Designing a minibinder against a Spo0E family phosphatase

The surface this binder covers is mostly helical: a patch of leucine, isoleucine and valine side chains, with a tyrosine toward one end and charged residues around the rim. It belongs to the Spo0E family sporulation regulatory protein-aspartic acid phosphatase of Clostridium estertheticum.

Target sequence, possibly one domain of the protein: MKELKLKLDKLIIKNNFDLKAPEVIMVSQELDKVIAKEQKYRYALEDVLQNLRSIESPNSDDEYIDYSIKIIVEILK

Starting binder, 76 residues in three helices: SRARERFERLLEALERALERGDEEAIREAEAALREFLRGIARLRRREAQIVRENPDSPNGRQLAEQLARQLEEVLQ

The predicted pose of the binder on its target:
Amino acid sequence: MKELKLKLDKLIIKNNFDLKAPEVIMVSQELDKVIAKEQKYRYALEDVLQNLRSIESPNSDDEYIDYSIKIIVEILK
Amino acid sequence: SRARERFERLLEALERALERGDEEAIREAEAALREFLRGIARLRRREAQIVRENPDSPNGRQLAEQLARQLEEVLQ
């Protein structure tokens, strides 16, 4: 992500701050994809931690962990 | 955080394995992710046990809050 942000900054300067320049748009779209992936992973972590917060029942840890993995697989599909 | 970075690498490995349909890579990524989650589950159980064993203790509540903060750092 940092490398793409730096590249985008350099391309904006190179193109005199024309945000509609094709190479600026292309790198901006790639950055958007990286940001979306990181948000997807953040949601997966939050869902899993919420599930693991309910570990106070007599159920085994493996049961909660197995369910969390099913959630993660469904998110990543 | 270091734990968050490891979690994200595990998710990326699993996502790539799912995209390829590589059953062995899927099992390996799930096993690694399971071990990571076992660590978190142990912290949650320790927090719950402290609260259960020390319902009126200010020291027990403070320790449980420290463990809860450790779990929240995984998200940072």
């Amino acid at each position: 992500m940092k490398e793409l942000k730096l590249k985008l900054d350099k391309l904006i300067i190179k193109n005199n701050f024309d945000l509609k320049a094709p190479e600026v748009i292309m790198v901006s779209q790639e950055l958007d994809k990286v940001i979306a992936k990181e948000q997807k992973y953040r949601y997966a972590l939050e869902d899993v931690l919420q599930n693991l917060r309910s570990i106070e029942s007599p159920n085994s840890d493996d049961e909660y962990i197995d369910y969390s993995i099913k959630i993660i697989v469904e998110i990543l599909k | 955080s270091r734990a968050r970075e490891r979690f994200e690498r595990l998710l990326e490995a699993l996502e790539r394995a799912l995209e390829r349909g590589d059953e062995e890579a899927i099992r390996e990524a799930e096993a690694a992710l399971r071990e990571f989650l076992r660590g978190i589950a142990r912290l949650r159980r320790r927090e719950a046990q402290i609260v259960r064993e020390n319902p009126d203790s200010p020291n027990g509540r403070q320790l449980a809050e420290q463990l809860a903060r450790q779990l929240e750092e995984v998200l940072q």

All structures and outcomes here are computed predictions, with no assay behind them. Each round mutates the best design so far, called the reference. Target residues are labelled as such, and all others are the binder's.

Round 1 is L14I+E72Q, and its predicted binding outlook is negative. In the reference, L14 on helix 1 rests against target L76, while E72 on helix 3 forms a salt bridge with target R53. Isoleucine branches closer to the backbone than leucine, and glutamine has no charge, so either contact could suffer. The variant cannot be placed reliably on the target, and the starting design stays.

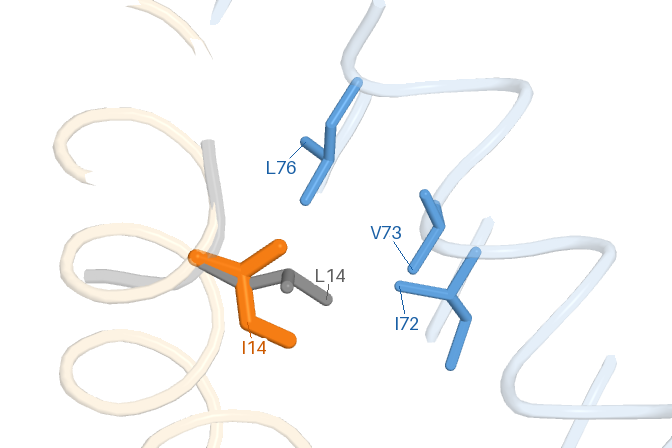
L14I beside target I72, V73 and L76, with the old side chain gray, the new one orange and target residues blue. Each close-up shows one of several predicted models, with close polar atoms joined by dashes; the text follows the consensus of the predictions, so the two can differ.

Round 2, F7L+R34E, sharply lowers predicted affinity relative to the reference. F7 on helix 1 normally touches target A44, L45 and I72. R34 on helix 2 lies across target I65 and I69 and pairs with target D66. No dependable pose emerges, but the chemistry suggests two problems: leucine fills less space than the ring, and glutamate puts a negative charge by an aspartate.

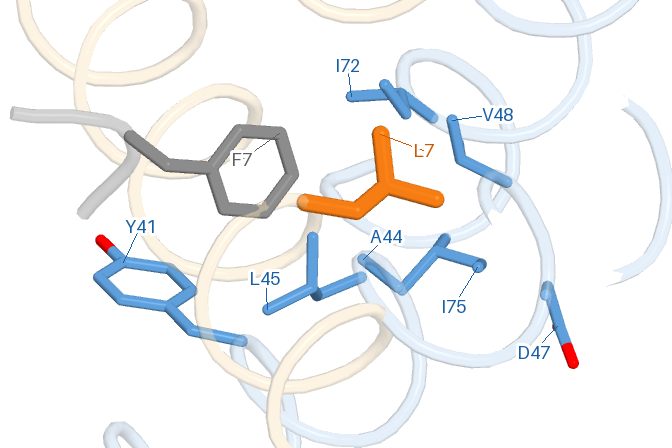
F7L laid onto the earlier pose, near target Y41, A44, L45 and I72.

In round 3, R4M+L14F ranks about level with the reference for predicted binding. On helix 1, methionine removes a positive charge near target R42 and touches target L45, while F14 reaches target I72 and V73 as well as L76. Helix 2 gains some packing too. However, L18 loses target V73, and R44 loses its hydrogen bond to the backbone of target R53. Gains and losses may cancel, and neither mutation is kept.

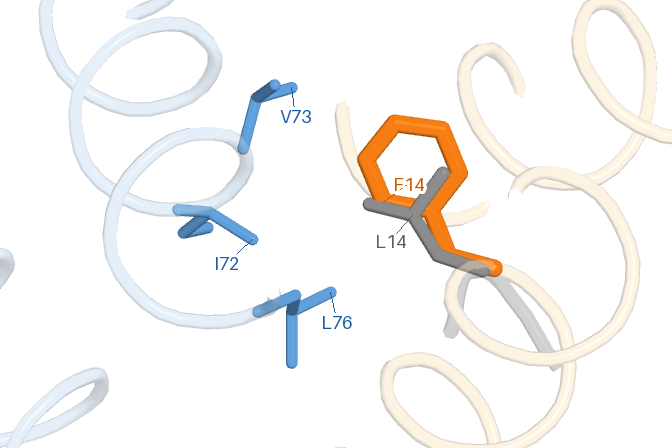
L14F with target I72, V73 and L76.

With L18V+L37A in round 4, the binder is expected to bind far less tightly. L18 on helix 1 had covered target V73, and L37 on helix 2 had covered target V48 and I65. Shortening both plausibly leaves gaps over the hydrophobic patch, although there is no trustworthy complex to check this against.

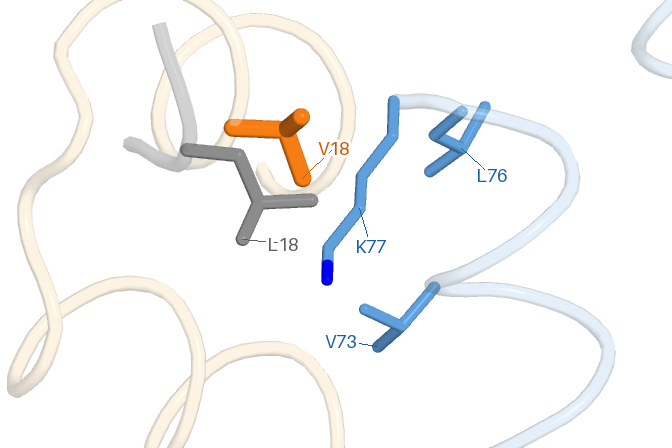
L18V laid onto the earlier pose, beside target V73, L76 and K77.

Round 5 tries F7L+E8A, and the computed outlook for binding is negative. Along with the F7 ring, the binder gives up the E8 side chain that leans on target Y41. The new pose is uncertain. F7L now appears in two losing pairs, which casts suspicion on leucine here without isolating it.

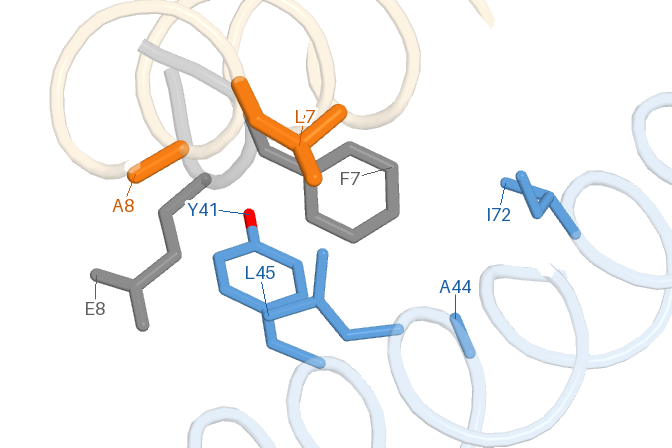
F7L+E8A with target Y41, A44, L45 and I72.

Round 6, R44K+R45N, keeps predicted affinity near the reference baseline. These helix 2 arginines had hydrogen bonded to the target backbone at R53 and N59, respectively, with R45 also pairing with target D61. Now K44 lies against target L52 and R53 and takes over the salt bridge, while N45 touches target P58 and hydrogen bonds to target D61. That handover may explain the tie. The reference is unchanged.

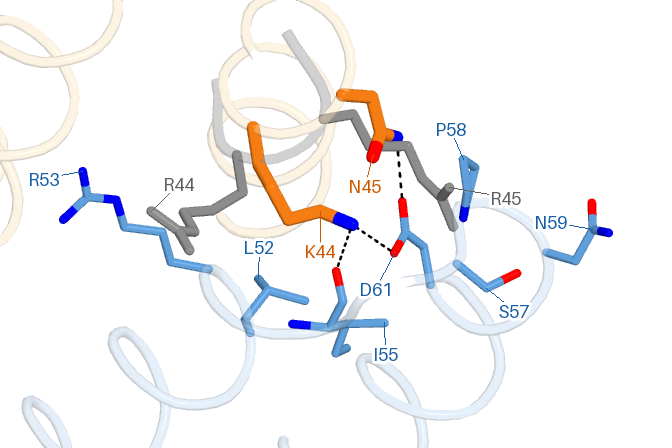
R44K+R45N with target L52, R53, P58, N59 and D61.

Benchmarked against the reference, round 7's L11V+V74L ranks lower for predicted binding. L11 on helix 1 sits against target Y41 and I72, and V74 on helix 3 against target L45. Valine may be too short at 11 and is a poorer helix former, or leucine may crowd position 74. Without a reliable pose, both remain possible.

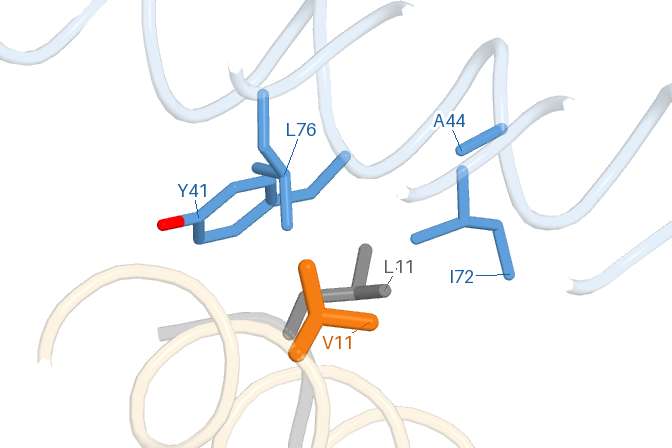
L11V with target Y41, A44, I72 and L76.

With E12Q+R34I in round 8, binding is expected to be much weaker. E12 on helix 1 had paired with target K37 and touched target Y41, while R34 had paired with target D66. The variant has no settled placement, but neither replacement can form a salt bridge. Hydrophobic bulk at 34 may be no substitute for charge, though E12Q could also be responsible.

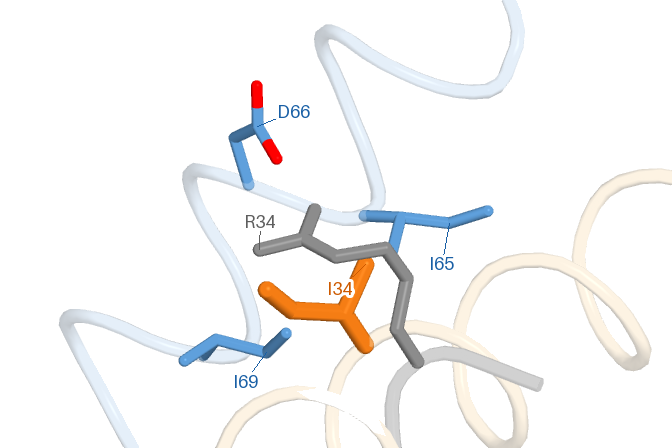
R34I laid onto the earlier pose, next to target I65, D66 and I69.

Round 9 is L11M+A68Q, with a positive predicted binding outlook. M11 keeps leucine's contacts with target Y41 and I72 and adds target L76, which L18 now touches too. Meanwhile L33 loses target I72, and R34 loses target I69. Position 68 on helix 3 has no consistent target contact before or after, so methionine's flexible reach is the more visible explanation, though it is not tested alone. Both mutations enter the reference.

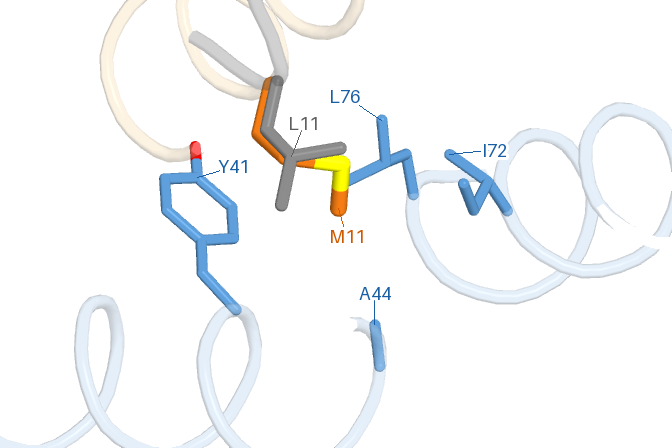
L11M among target Y41, A44, I72 and L76.

Against this new baseline, round 10's F7M+R44Q leaves predicted affinity about the same. M7 touches target L45, as F7 does in the current reference. Q44 stays against target L52 and R53 while removing a positive charge beside that arginine. L37 gains target L52, but M11 and L18 both slip off target L76, perhaps offsetting any benefit. The pair is not kept.

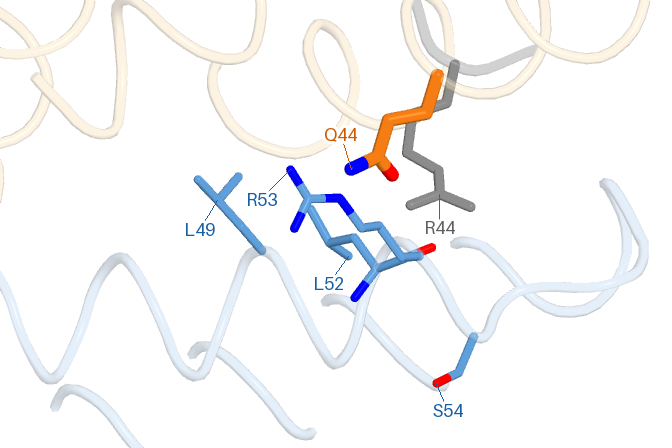
R44Q with target L49, L52, R53 and S54.

In round 11, R4A+E15P ranks far below the reference for predicted binding. R4 had only an unfavorable neighbor in target R42, but E15 had a salt bridge to target K40, a hydrogen bond to target Y41 and contact with target L76. Proline cannot supply those polar interactions and tends to disrupt a helix. That makes it the likelier culprit, although no clear pose is available.

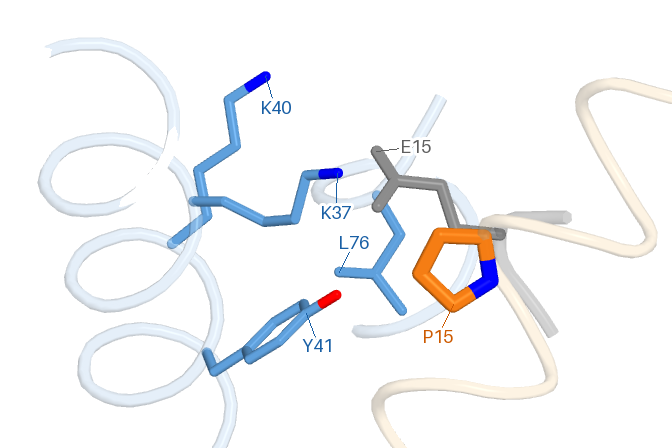
E15P with target K37, K40, Y41 and L76.

With round 12's R38L+V74Y, the binder should bind far less tightly, according to the prediction. R38 on helix 2 had paired with target D62 and rested on target I65. Leucine forfeits the charge, while tyrosine brings a large ring to where V74 met target L45. Either could explain why this variant finds no convincing fit.

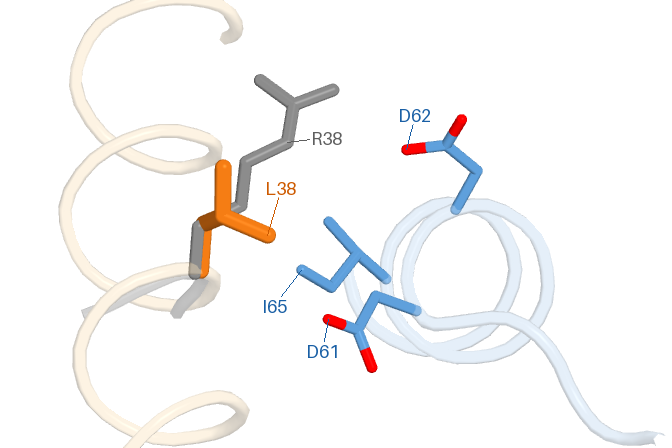
R38L with target D61, D62 and I65.

Round 13 brings R34K+R45A, and the predicted binding outlook is neutral. K34 preserves the contact with target I65 and the bridge to target D66, and adds target I69. A45 still touches target P58 but loses the bridge to target D61 and a backbone hydrogen bond to target S57. Binder R52 picks up a bond to the backbone of target E56, possibly compensating. The reference stands.

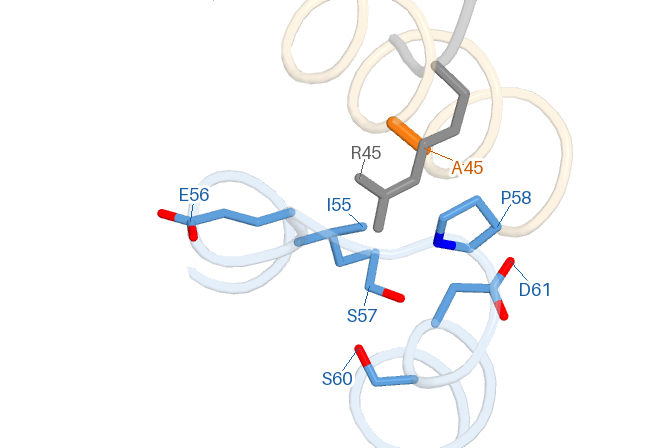
R45A with target E56, S57, P58 and D61.

Round 14, R44Q+E73D, raises predicted affinity above the reference. Q44 keeps the packing against target L52 and R53, removes the like charge, and hydrogen bonds to the backbone of target R53. L37 also gains target L52. Position 73 on helix 3 makes no lasting target contact with either side chain. Glutamine seems well suited to its site, but it only tied when paired with F7M, so the accompanying mutation appears to matter. Both R44Q and E73D are carried forward.

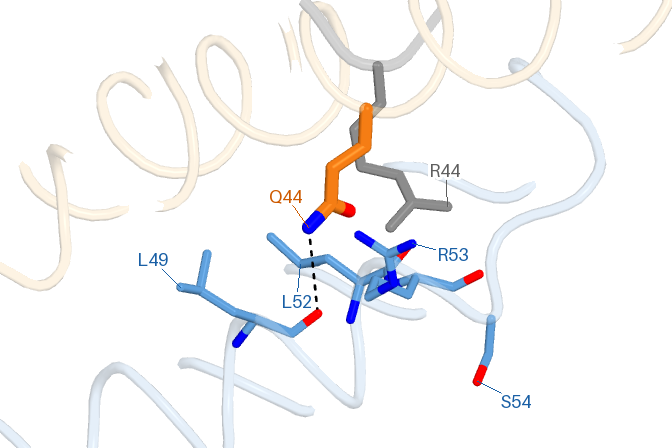
R44Q beside target L49, L52 and R53.

Compared with that reference, E30K+Q44A in round 15 ranks far lower for predicted binding. E30 on helix 2 had touched target I69 without a salt bridge, so its contacts do not explain why reversing the charge would hurt. Alanine at 44 lacks glutamine's reach and its hydrogen bonding group, which may cost the hold on target L52 and R53. The variant's placement is unresolved.

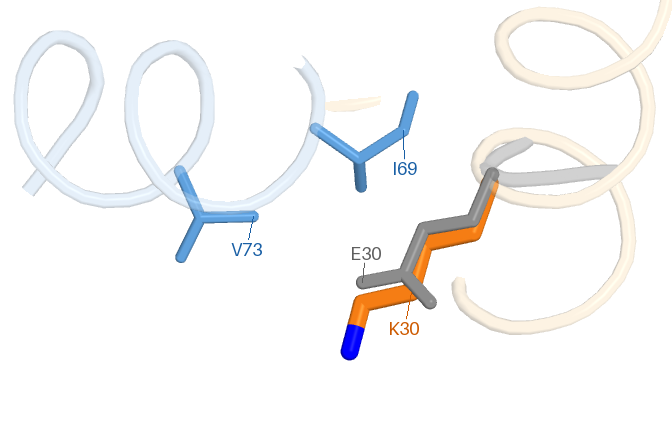
E30K laid onto the earlier pose, near target I69 and V73.

With M11F+E12L in round 16, much looser binding is expected. A rigid ring may not fit where methionine threads among target Y41, I72 and L76, and leucine cannot replace E12's bridge to target K37. No firm pose separates these ideas, but this is the second large loss involving removal of the charge at 12.

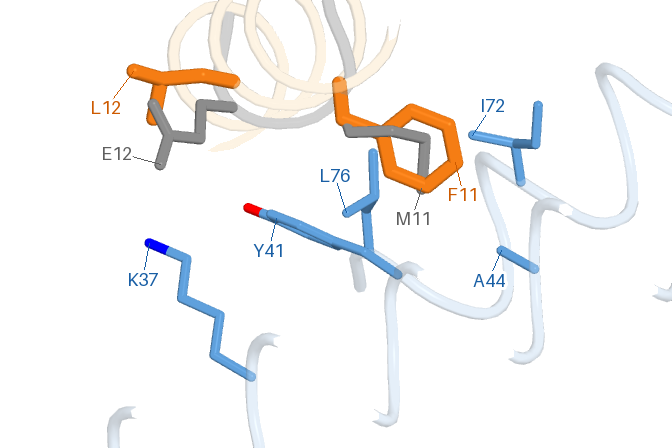
M11F+E12L with target K37, Y41, I72 and L76.

Round 17 is F7D+R45Y, whose computed binding outlook is strongly negative. F7 had been lying against target Y41 and L45, where burying an aspartate would probably be costly. Tyrosine at 45 gives up the bridge to target D61, but so did asparagine and alanine in pairs that tied. That points toward F7D, though with the pose uncertain, tyrosine's bulk cannot be excluded.

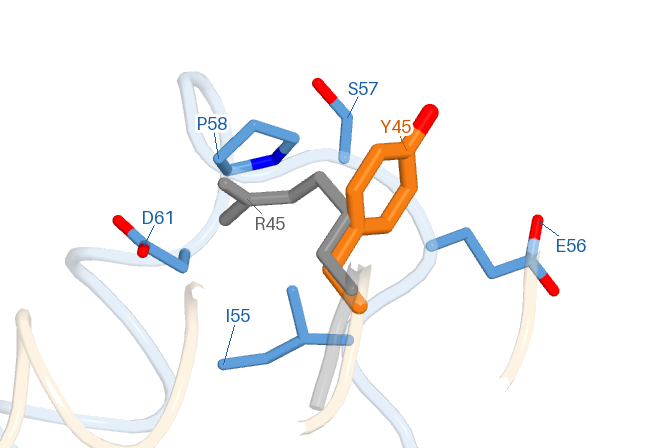
R45Y with target I55, E56, S57, P58 and D61.

Taking the reference as baseline, round 18's L37F+G60M increases predicted affinity. F37 retains target V48, I65 and I69 and trades target L52 for I72. Elsewhere, L14 gains target V73, L33 gains target I69, and A41 replaces I40 against target L52. The ring plausibly fills the hydrophobic patch better. Position 60 has no stable target contact either way, but replacing glycine could steady helix 3. Both mutations join the reference.

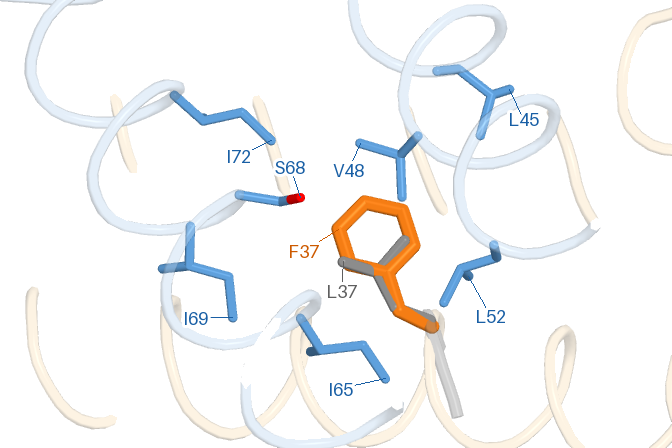
L37F among target V48, L52, I65, I69 and I72.

In round 19, L33Y+R38K ranks far beneath the reference for predicted binding. L33 on helix 2 had touched target I69, where tyrosine may be too large or too polar. Lysine keeps the charge at 38 but may not reproduce arginine's reach toward target D62. There is no reliable pose to decide between these, and the pair is dropped.

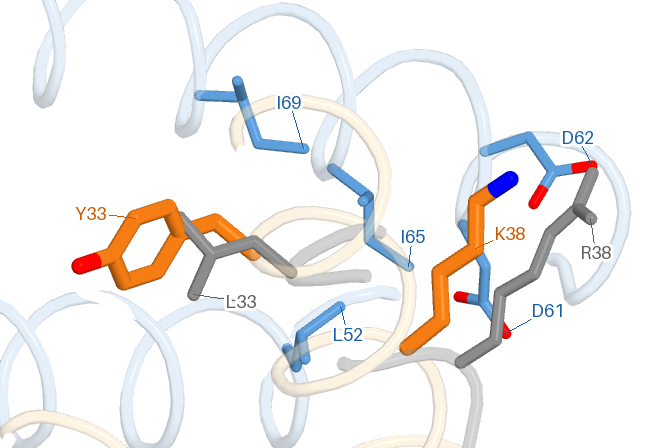
L33Y+R38K laid onto the earlier pose, with target D62, I65 and I69.

The best design overall comes from round 18. It carries L11M+L37F+R44Q+G60M+A68Q+E73D and is predicted to bind far better than the start.

Its sequence: SRARERFERLMEALERALERGDEEAIREAEAALREFFRGIARLQRREAQIVRENPDSPNMRQLAEQLQRQLEDVLQ

Its interface is modelled with confidence. Target R53 now makes a salt bridge with E47 and a hydrogen bond with Q68, so position 68 may contribute more than it first appeared to. Q44 hydrogen bonds to the backbone of both target L49 and target R53.

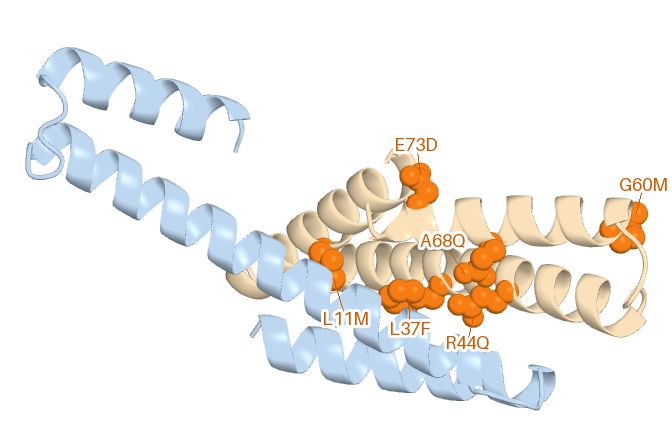
The whole final complex, with the target pale blue, the binder pale orange and side chains that differ from the start as orange spheres.

Since every mutation came in a pair, what this target wants at each position is an inference. The predictions favor a well-filled hydrophobic center: phenylalanine at 37 against target V48, I65, I69 and I72, flexible methionine at 11 against target Y41, I72 and L76, and phenylalanine or perhaps methionine at 7 over target L45. L14, L18, L33, V74 and L75 complete that surface, and phenylalanine appears tolerable at 14.

Around the rim, the predictions favor complementary charges: E12 and E15 facing target K37 and K40, arginine or lysine at 34 facing target D66, and arginine at 38 facing target D62. Beside target R53, they favor a neutral hydrogen bond donor such as glutamine at 44, while position 45 accepts smaller residues.

The changes to avoid, on the same computed evidence, are shrinking the central hydrophobic side chains or putting a charge among them, removing the salt bridges at 12, 15, 34 or 38, and placing proline within helix 1. Extra bulk needs room as well: an aromatic ring accompanies a gain at 37, but large losses at 11, 33 and 74.